A binder for this site has to cover exposed hydrophobic side chains while accommodating the charged groups and open backbone beside them. The target is a secretion system C-terminal sorting domain-containing protein from Spirosoma telluris, and the binder is a nanobody. Structures are computed, and each swap's effect is inferred from prediction rather than measured.

Target: MTLGTGQQQQWSIVERTCTVGARVGAVEAGMAFKLWPNPARDHVLIDLSPAIGQPMGLQLNDLMGRALEQTQLEAAPAEPYRINTSQLPDGLYLIKLTPAGQAPTTLRLMIQH

Starting nanobody, numbered sequentially along the chain: QVQLVESGGGLVQAGGSLRLSCAASGFTISTAEAAWYRQAPGKEREWVAAILSDDDSTRYADSVKGRFTISRDNAKNTVYLQMNSLKPEDTAVYYCNVGFRDSSGRYRIYWGQGTQVTVSA

Predicted starting complex, target first:
């Protein structure tokens, strides 16, 4: 039986700990591209399947804004897209993914050999 | 307006210690990625340490492991770099870097202006 009196009984301690679940649900609103491993050593794989068959841009930048790899794909493949990171210094990087006609999605990559 | 202000640099003898501070305003540091980079004369800027926002794990370049510690104080909205056992090769301008996802979902990156660390032999 619900113990709601004064309309405030729904914020139990259990509900406050359940806010963790709400964090997870909220971040899945758009295309959910993924990359692994992160941190990466000699390579990273990117799951482009949310945009499969669509033309898209892919760009790897350092945090100074320098483009380290730029690729225009005529169609996003079903297979993970591979980037060689073996020659890149340790640090943080950004991968910008832009399916045709859509806003870009940026992923953070950590490289540590 | 986002702002990062580094402080705590200076001249120190080899073996000494310094603590760098990066005071942030215009956003909340607690959920941001934070990092320190450094640039010695004639060299490219290189990564030193990071706190990752995913799990608050800390990561260090091999050249500083065991000597440097990155941390943050959420109450002061500040990131620190504790530098112990300093060596002349640690001489550089040290830059604070933060990254966070804004309300539109875009990942934003900001840099401080840098603070000089000079380690004399």

The starting design is the first reference. Its framework residues Y37, R45, W47 and W111 cover target L63, M64 and M110, while its CDR3 lies against target L94 and T106. Binder E33 and D54 form salt bridges with target R108, and binder E44 with target R66. Each swap is made in the binder, on the current reference.

R59G removes a CDR2 side chain that rests on target P39. The variant looks like a far worse binder than the reference in the prediction. Glycine only grazes target M110 and Q112, and the nanobody docks differently, suggesting that arginine helps set its orientation.

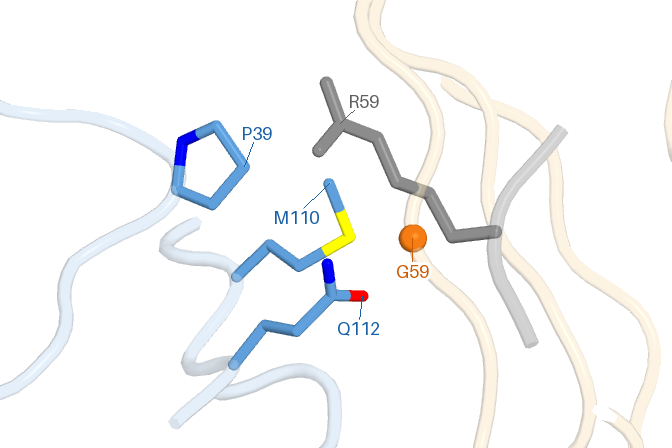
R59G beside target P39, M110 and Q112, with the old side chain gray, the new residue orange and target residues blue. The close-ups each come from a single predicted structure, whose polar contacts are dashed; only those that persist from model to model count as bonds in the text.

A35G trims a CDR1 residue that brushes target L92. Predicted affinity sinks far below the reference. Glycine has no lasting contact and the pose moves, although binder R101 gains a salt bridge with target E28. So small a lost contact hardly explains this; glycine may loosen the binder's strand.

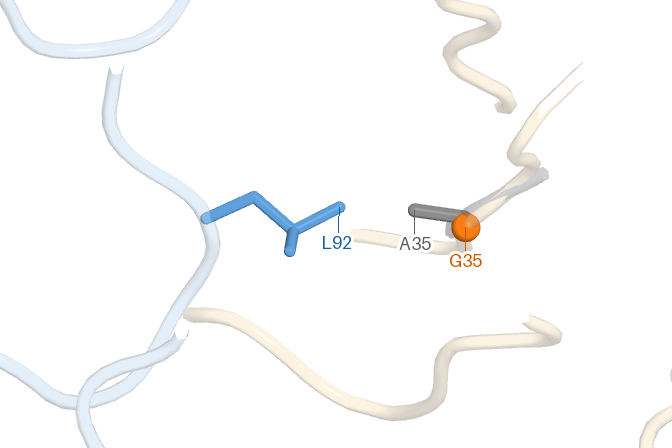
A35G near target L92.

R59K keeps the positive charge on the residue lying against target P39. The swap is predicted to weaken binding sharply. Lysine settles on target M110 instead, and binder E44 loses its salt bridge to target R66. Charge alone is apparently insufficient.

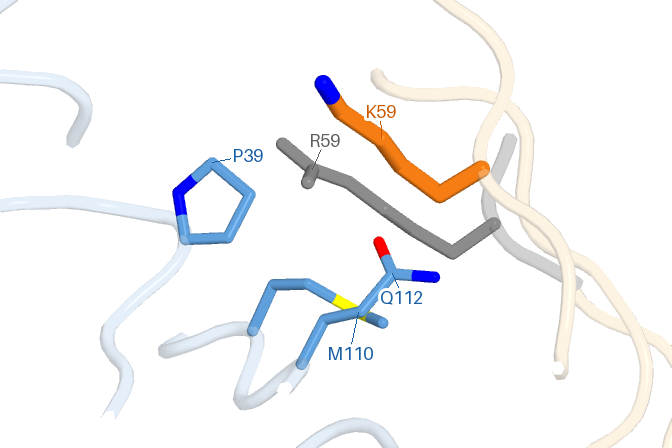
R59K with target P39, M110 and Q112.

R101Y replaces a CDR3 arginine that hydrogen-bonds to the backbone of target T106. Versus the reference, it is predicted to bind better. Tyrosine keeps that bond in a shifted pose. It may help by offering a stiffer, uncharged donor near target R108, though the contacts do not establish this. R101Y becomes the reference.

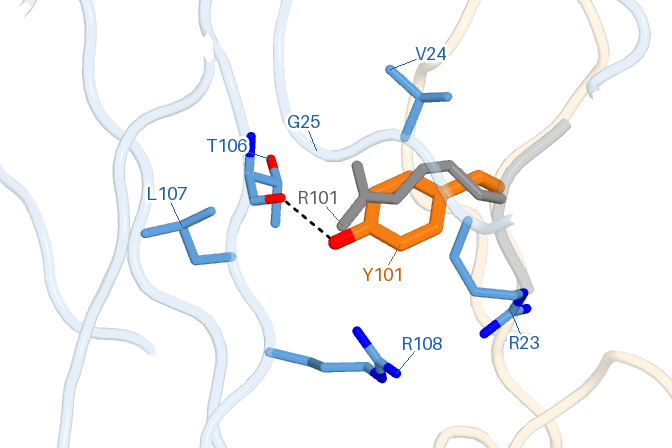
R101Y near target T106, L107 and R108, with the old binder laid onto the new pose.

T31I+I109V changes a CDR1 residue that skims target R23 and a CDR3 residue now resting on target L63. Adding the pair should leave predicted binding about the same. Binder I31 grazes target Q7 and V109 still covers target L63, so the hydrophobic contact survives. Neither swap is kept.

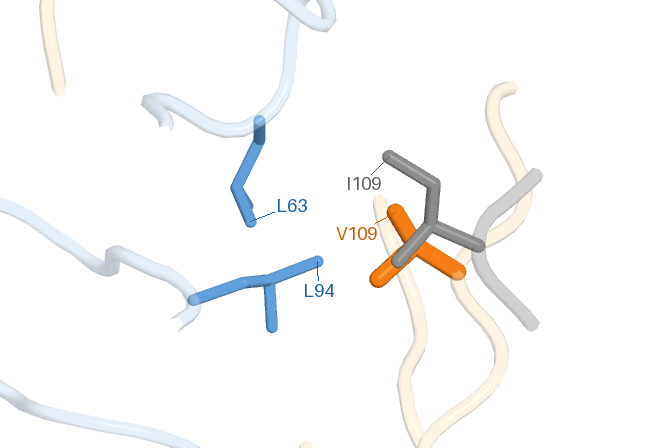
I109V beside target L63 and L94.

T31S+Y107R alters the same light contact with target R23, plus the CDR3 tyrosine covering target L94 and T106. What follows for predicted binding is severe impairment. Binder S31 has no steady partner, binder R107 sits near the like charge of target R108, and the salt bridge to target R66 disappears. Repulsion and lost ring packing are plausible causes, but the swaps are not separated.

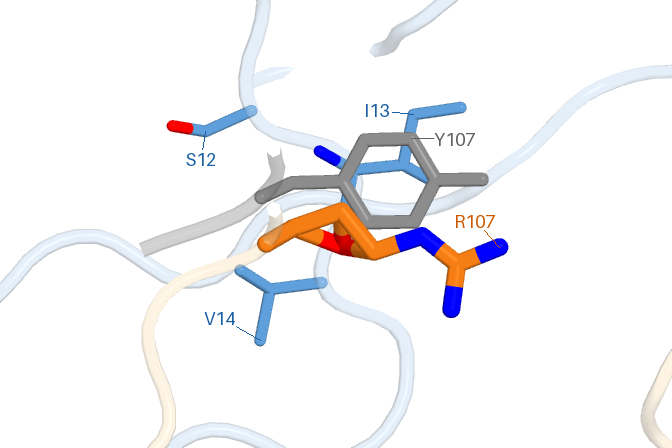
Y107R with target S12, I13 and V14, the old binder laid onto the new pose.

Y107M alone exchanges the ring on target L94 and T106 for a flexible, uncharged chain. In the model, it looks like a much worse binder than the reference. Methionine lies against target T106 and R108 but leaves L94, and binder D54 loses its salt bridge. Both replacements give up target L94, which points to the ring's coverage as important.

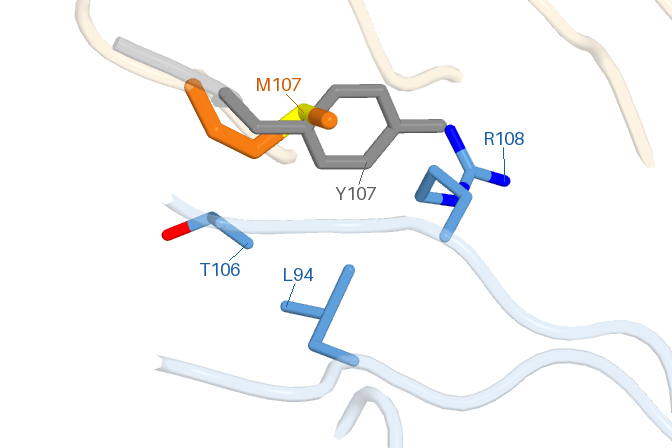
Y107M among target L94, T106 and R108.

R59S shortens the arginine that, in this reference, lies across target P39 and Q112. Computed affinity falls well below the reference. Serine scarcely reaches target M110 and Q112, while binder E33's packing and D54's salt bridge with target R108 are lost. The disturbance seems to spread across the interface.

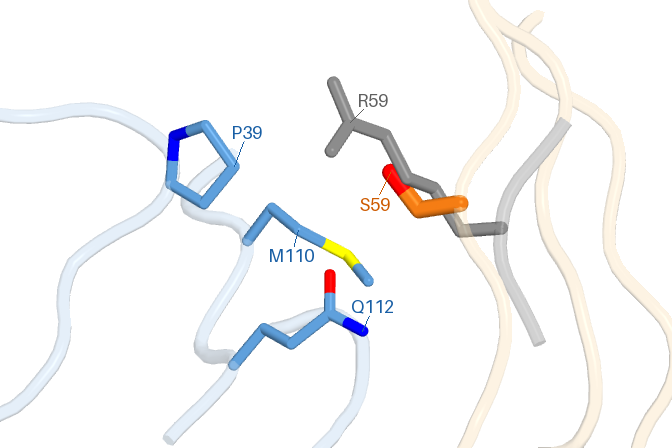
R59S near target P39, M110 and Q112.

T31G removes the side chain that skims target R23. It has essentially no predicted effect on binding and is not kept. Glycine makes no steady contact, so the threonine probably contributes little. This also makes Y107R the likelier cause of the T31S+Y107R loss.

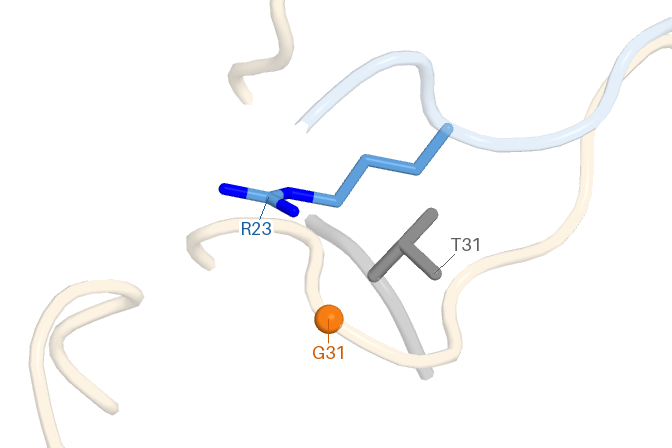
T31G near target R23.

R59Q puts a neutral amide in place of the arginine on target P39 and Q112. Versus the reference, it is expected to bind far worse. Glutamine still meets target P39, but the salt bridges from binder E44 and D54 vanish as the pose moves. Since glycine, lysine and serine also fall short, the position probably needs arginine's combination of reach and a flat, charged tip.

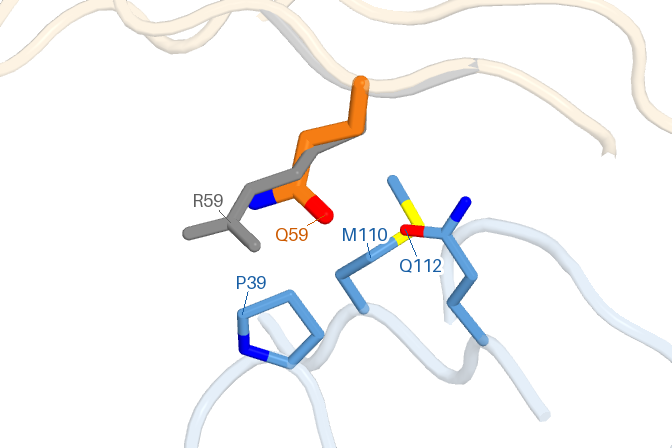
R59Q with target P39, M110 and Q112, the old binder laid onto the new pose.

R106S+I109V changes a CDR3 arginine with no steady partner and the isoleucine on target L63. Adding the pair should make binding tighter, according to the prediction. Binder S106 hydrogen-bonds to the backbone of target T106, and V109 covers both target L63 and L94. Binder Y101 moves its hydrogen bond from target T106 to the backbone of target R108 and leans on target L107. Binder R59 gains a hydrogen bond to target Q112, while E33 loses its packing on target R108. The loop appears to fit the target strand better, though neither swap is tested alone. Both join R101Y in the reference.

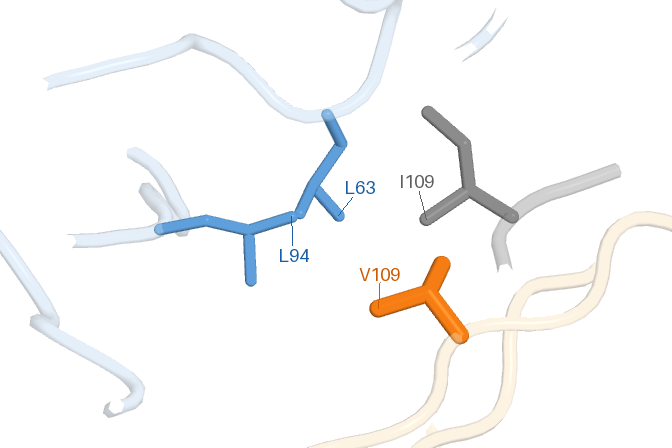
I109V against target L63 and L94.

S103D adds negative charge at a CDR3 position with no steady contact. The predicted result is no net effect, and the reference stands. Aspartate finds no partner either, so it presumably remains in solvent.

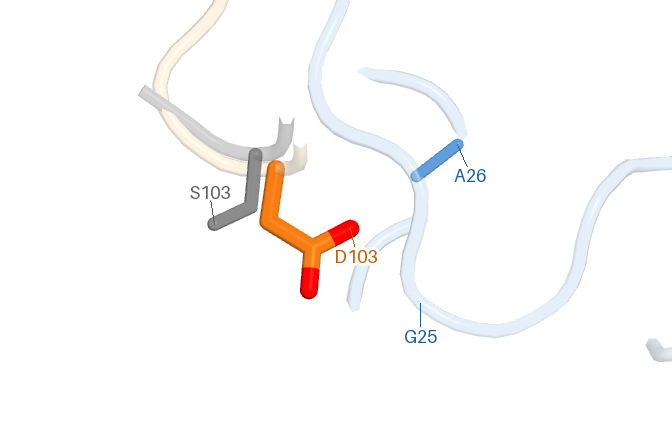
S103D near target G25 and A26, with the old binder laid onto the new pose.

D54N+S103R neutralizes a CDR2 partner of target R108 and makes the unengaged serine positive. The modelled variant looks like neither a better nor a worse binder, and is set aside. Binder N54 only brushes target R108, and R103 only brushes target E28. The lost salt bridge may be dispensable, unless the second swap compensates.

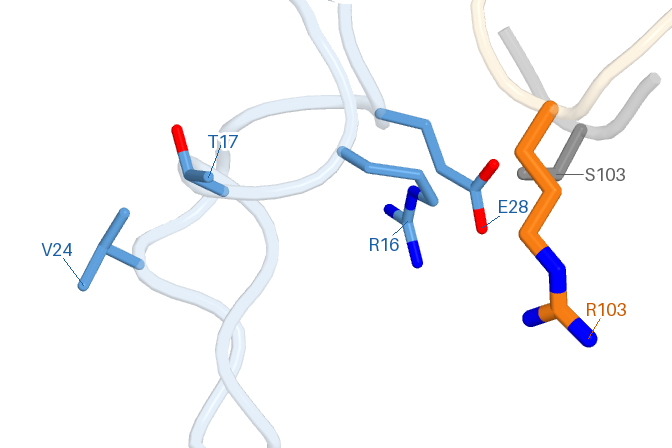
S103R with target R16, T17, V24 and E28.

G105E adds an acid at a CDR3 glycine that skirts target T105, T106 and L107. Predicted affinity stays about level with the reference, which is retained. Glutamate lightly touches target W11, T105 and T106, apparently finding room but no useful partner.

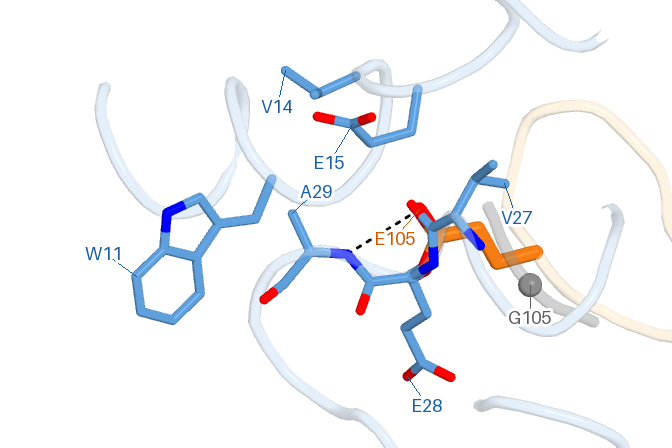
G105E near target W11, E15 and E28, with the old binder laid onto the new pose.

R108Y replaces the binder's CDR3 arginine that lies on target W11 and hydrogen-bonds to the backbone of target Q10. It has no appreciable effect on computed binding and is dropped. Tyrosine merely grazes target W11, suggesting that the original contacts with this loop add little.

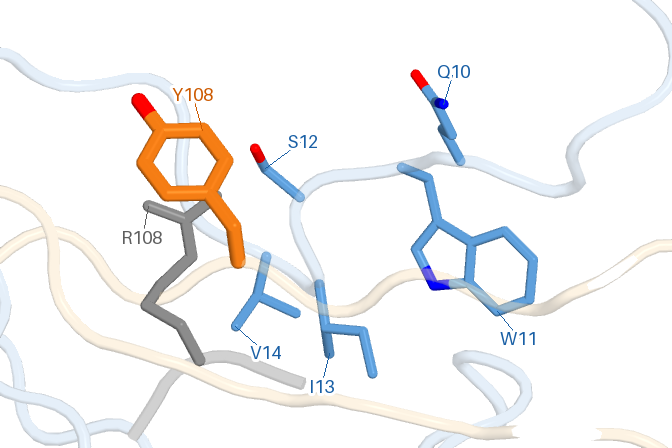
Binder R108Y beside target Q10, W11 and S12.

L52F enlarges a CDR2 residue resting on target M110. Versus the reference, it is predicted to bind about equally well, and leucine stays. Phenylalanine spreads over target L92, R108 and M110, but binder D54 loses its salt bridge. The gain and loss may cancel.

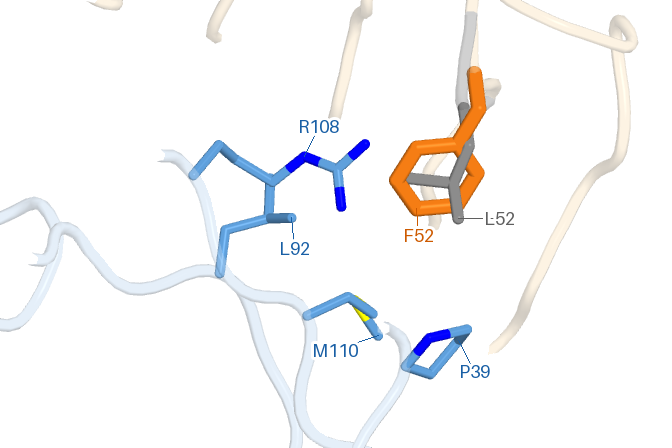
L52F among target P39, L92, R108 and M110.

G105L puts a hydrophobic side chain on the glycine beside target T105, T106 and L107. Adding it should make little difference to predicted binding, and it is not adopted. Leucine brushes those residues plus target G30 and M31. Like glutamate, it seems to find no pocket.

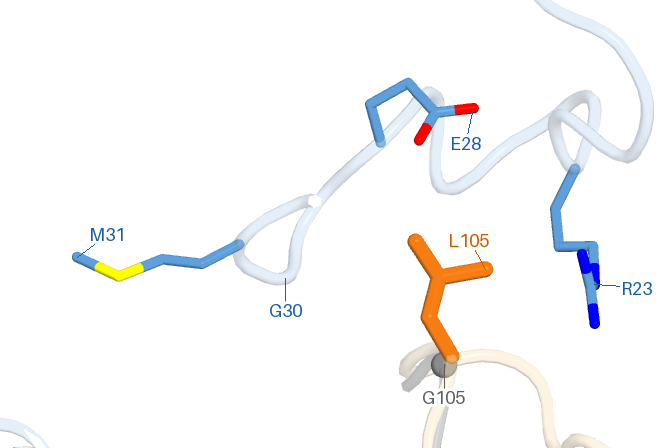
G105L near target E28, G30 and M31, with the old binder laid onto the new pose.

D102F+V109W changes an unengaged CDR3 aspartate and the valine on target L63 and L94. No net change in predicted binding follows, so the reference remains. Binder F102 has no steady contact, W109 covers the same leucines, and E33 again packs against target R108. The patch seems to accept extra bulk without rewarding it.

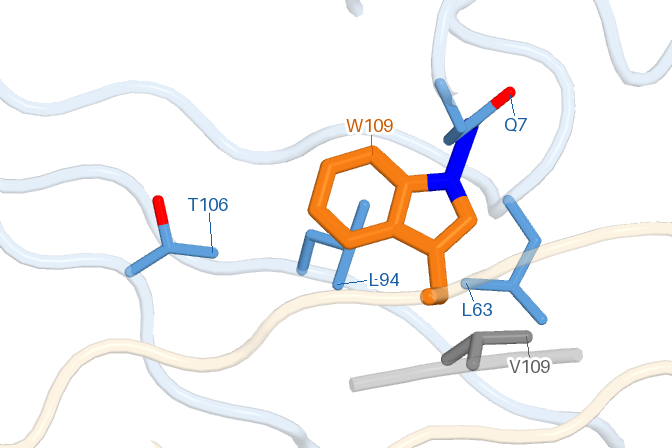
V109W with target Q7, L63, L94 and T106.

D102Y+V109I changes the same idle aspartate and restores isoleucine over target L63 and L94. The variant looks about as good a binder as the reference in the prediction, and is not kept. Binder Y102 finds no partner, while I109 covers both leucines. This hints that serine mattered more than valine in R106S+I109V.

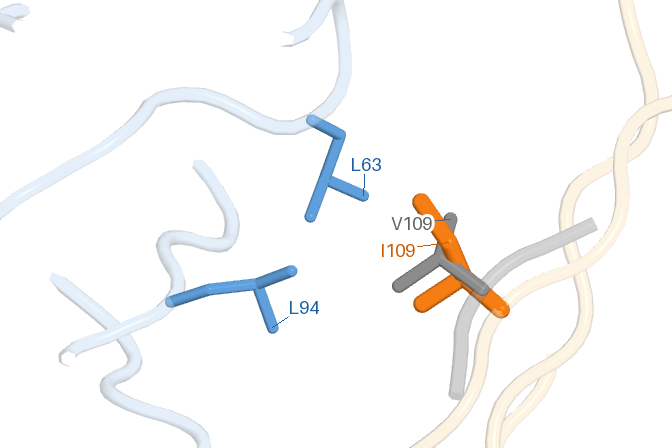
V109I against target L63 and L94.

The best design is R101Y+R106S+I109V, predicted to bind better than the start and with a confidently modelled interface.

Final nanobody: QVQLVESGGGLVQAGGSLRLSCAASGFTISTAEAAWYRQAPGKEREWVAAILSDDDSTRYADSVKGRFTISRDNAKNTVYLQMNSLKPEDTAVYYCNVGFYDSSGSYRVYWGQGTQVTVSA

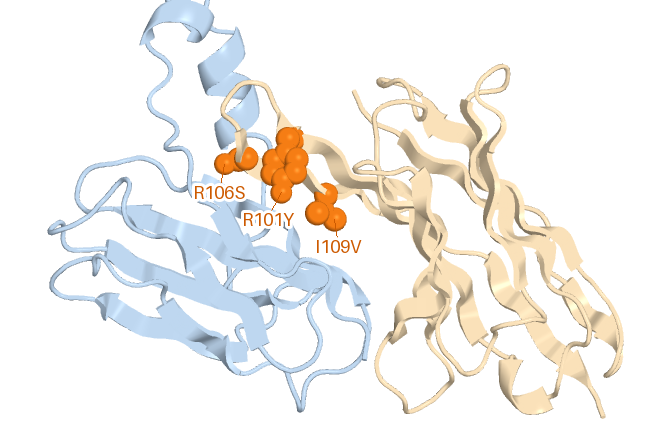
The final complex, with the target pale blue, the binder pale orange and side chains that differ from the start as orange spheres.

The predictions favor a binder that covers the target's leucines and hydrogen-bonds to the backbone of its T106 to R108 strand. In CDR3, that means tyrosine at 107 over target L94 and T106, tyrosine at 101 and probably serine at 106 for backbone bonds, and a hydrophobic residue at 109, where size matters little. Binder R59 should stay against target P39 and Q112, and binder position 35 favors alanine over glycine.

Framework Y37, R45, W47 and W111 supply further cover over target L63, M64 and M110, and binder E33 and E44 pair with target R108 and R66, though none of these binder residues is varied. Binder positions 31, 52, 54, 102, 103, 105 and 108 accept some swaps without predicted gain. The changes to avoid are replacing binder R59, giving up the ring at binder 107, and putting glycine at binder 35.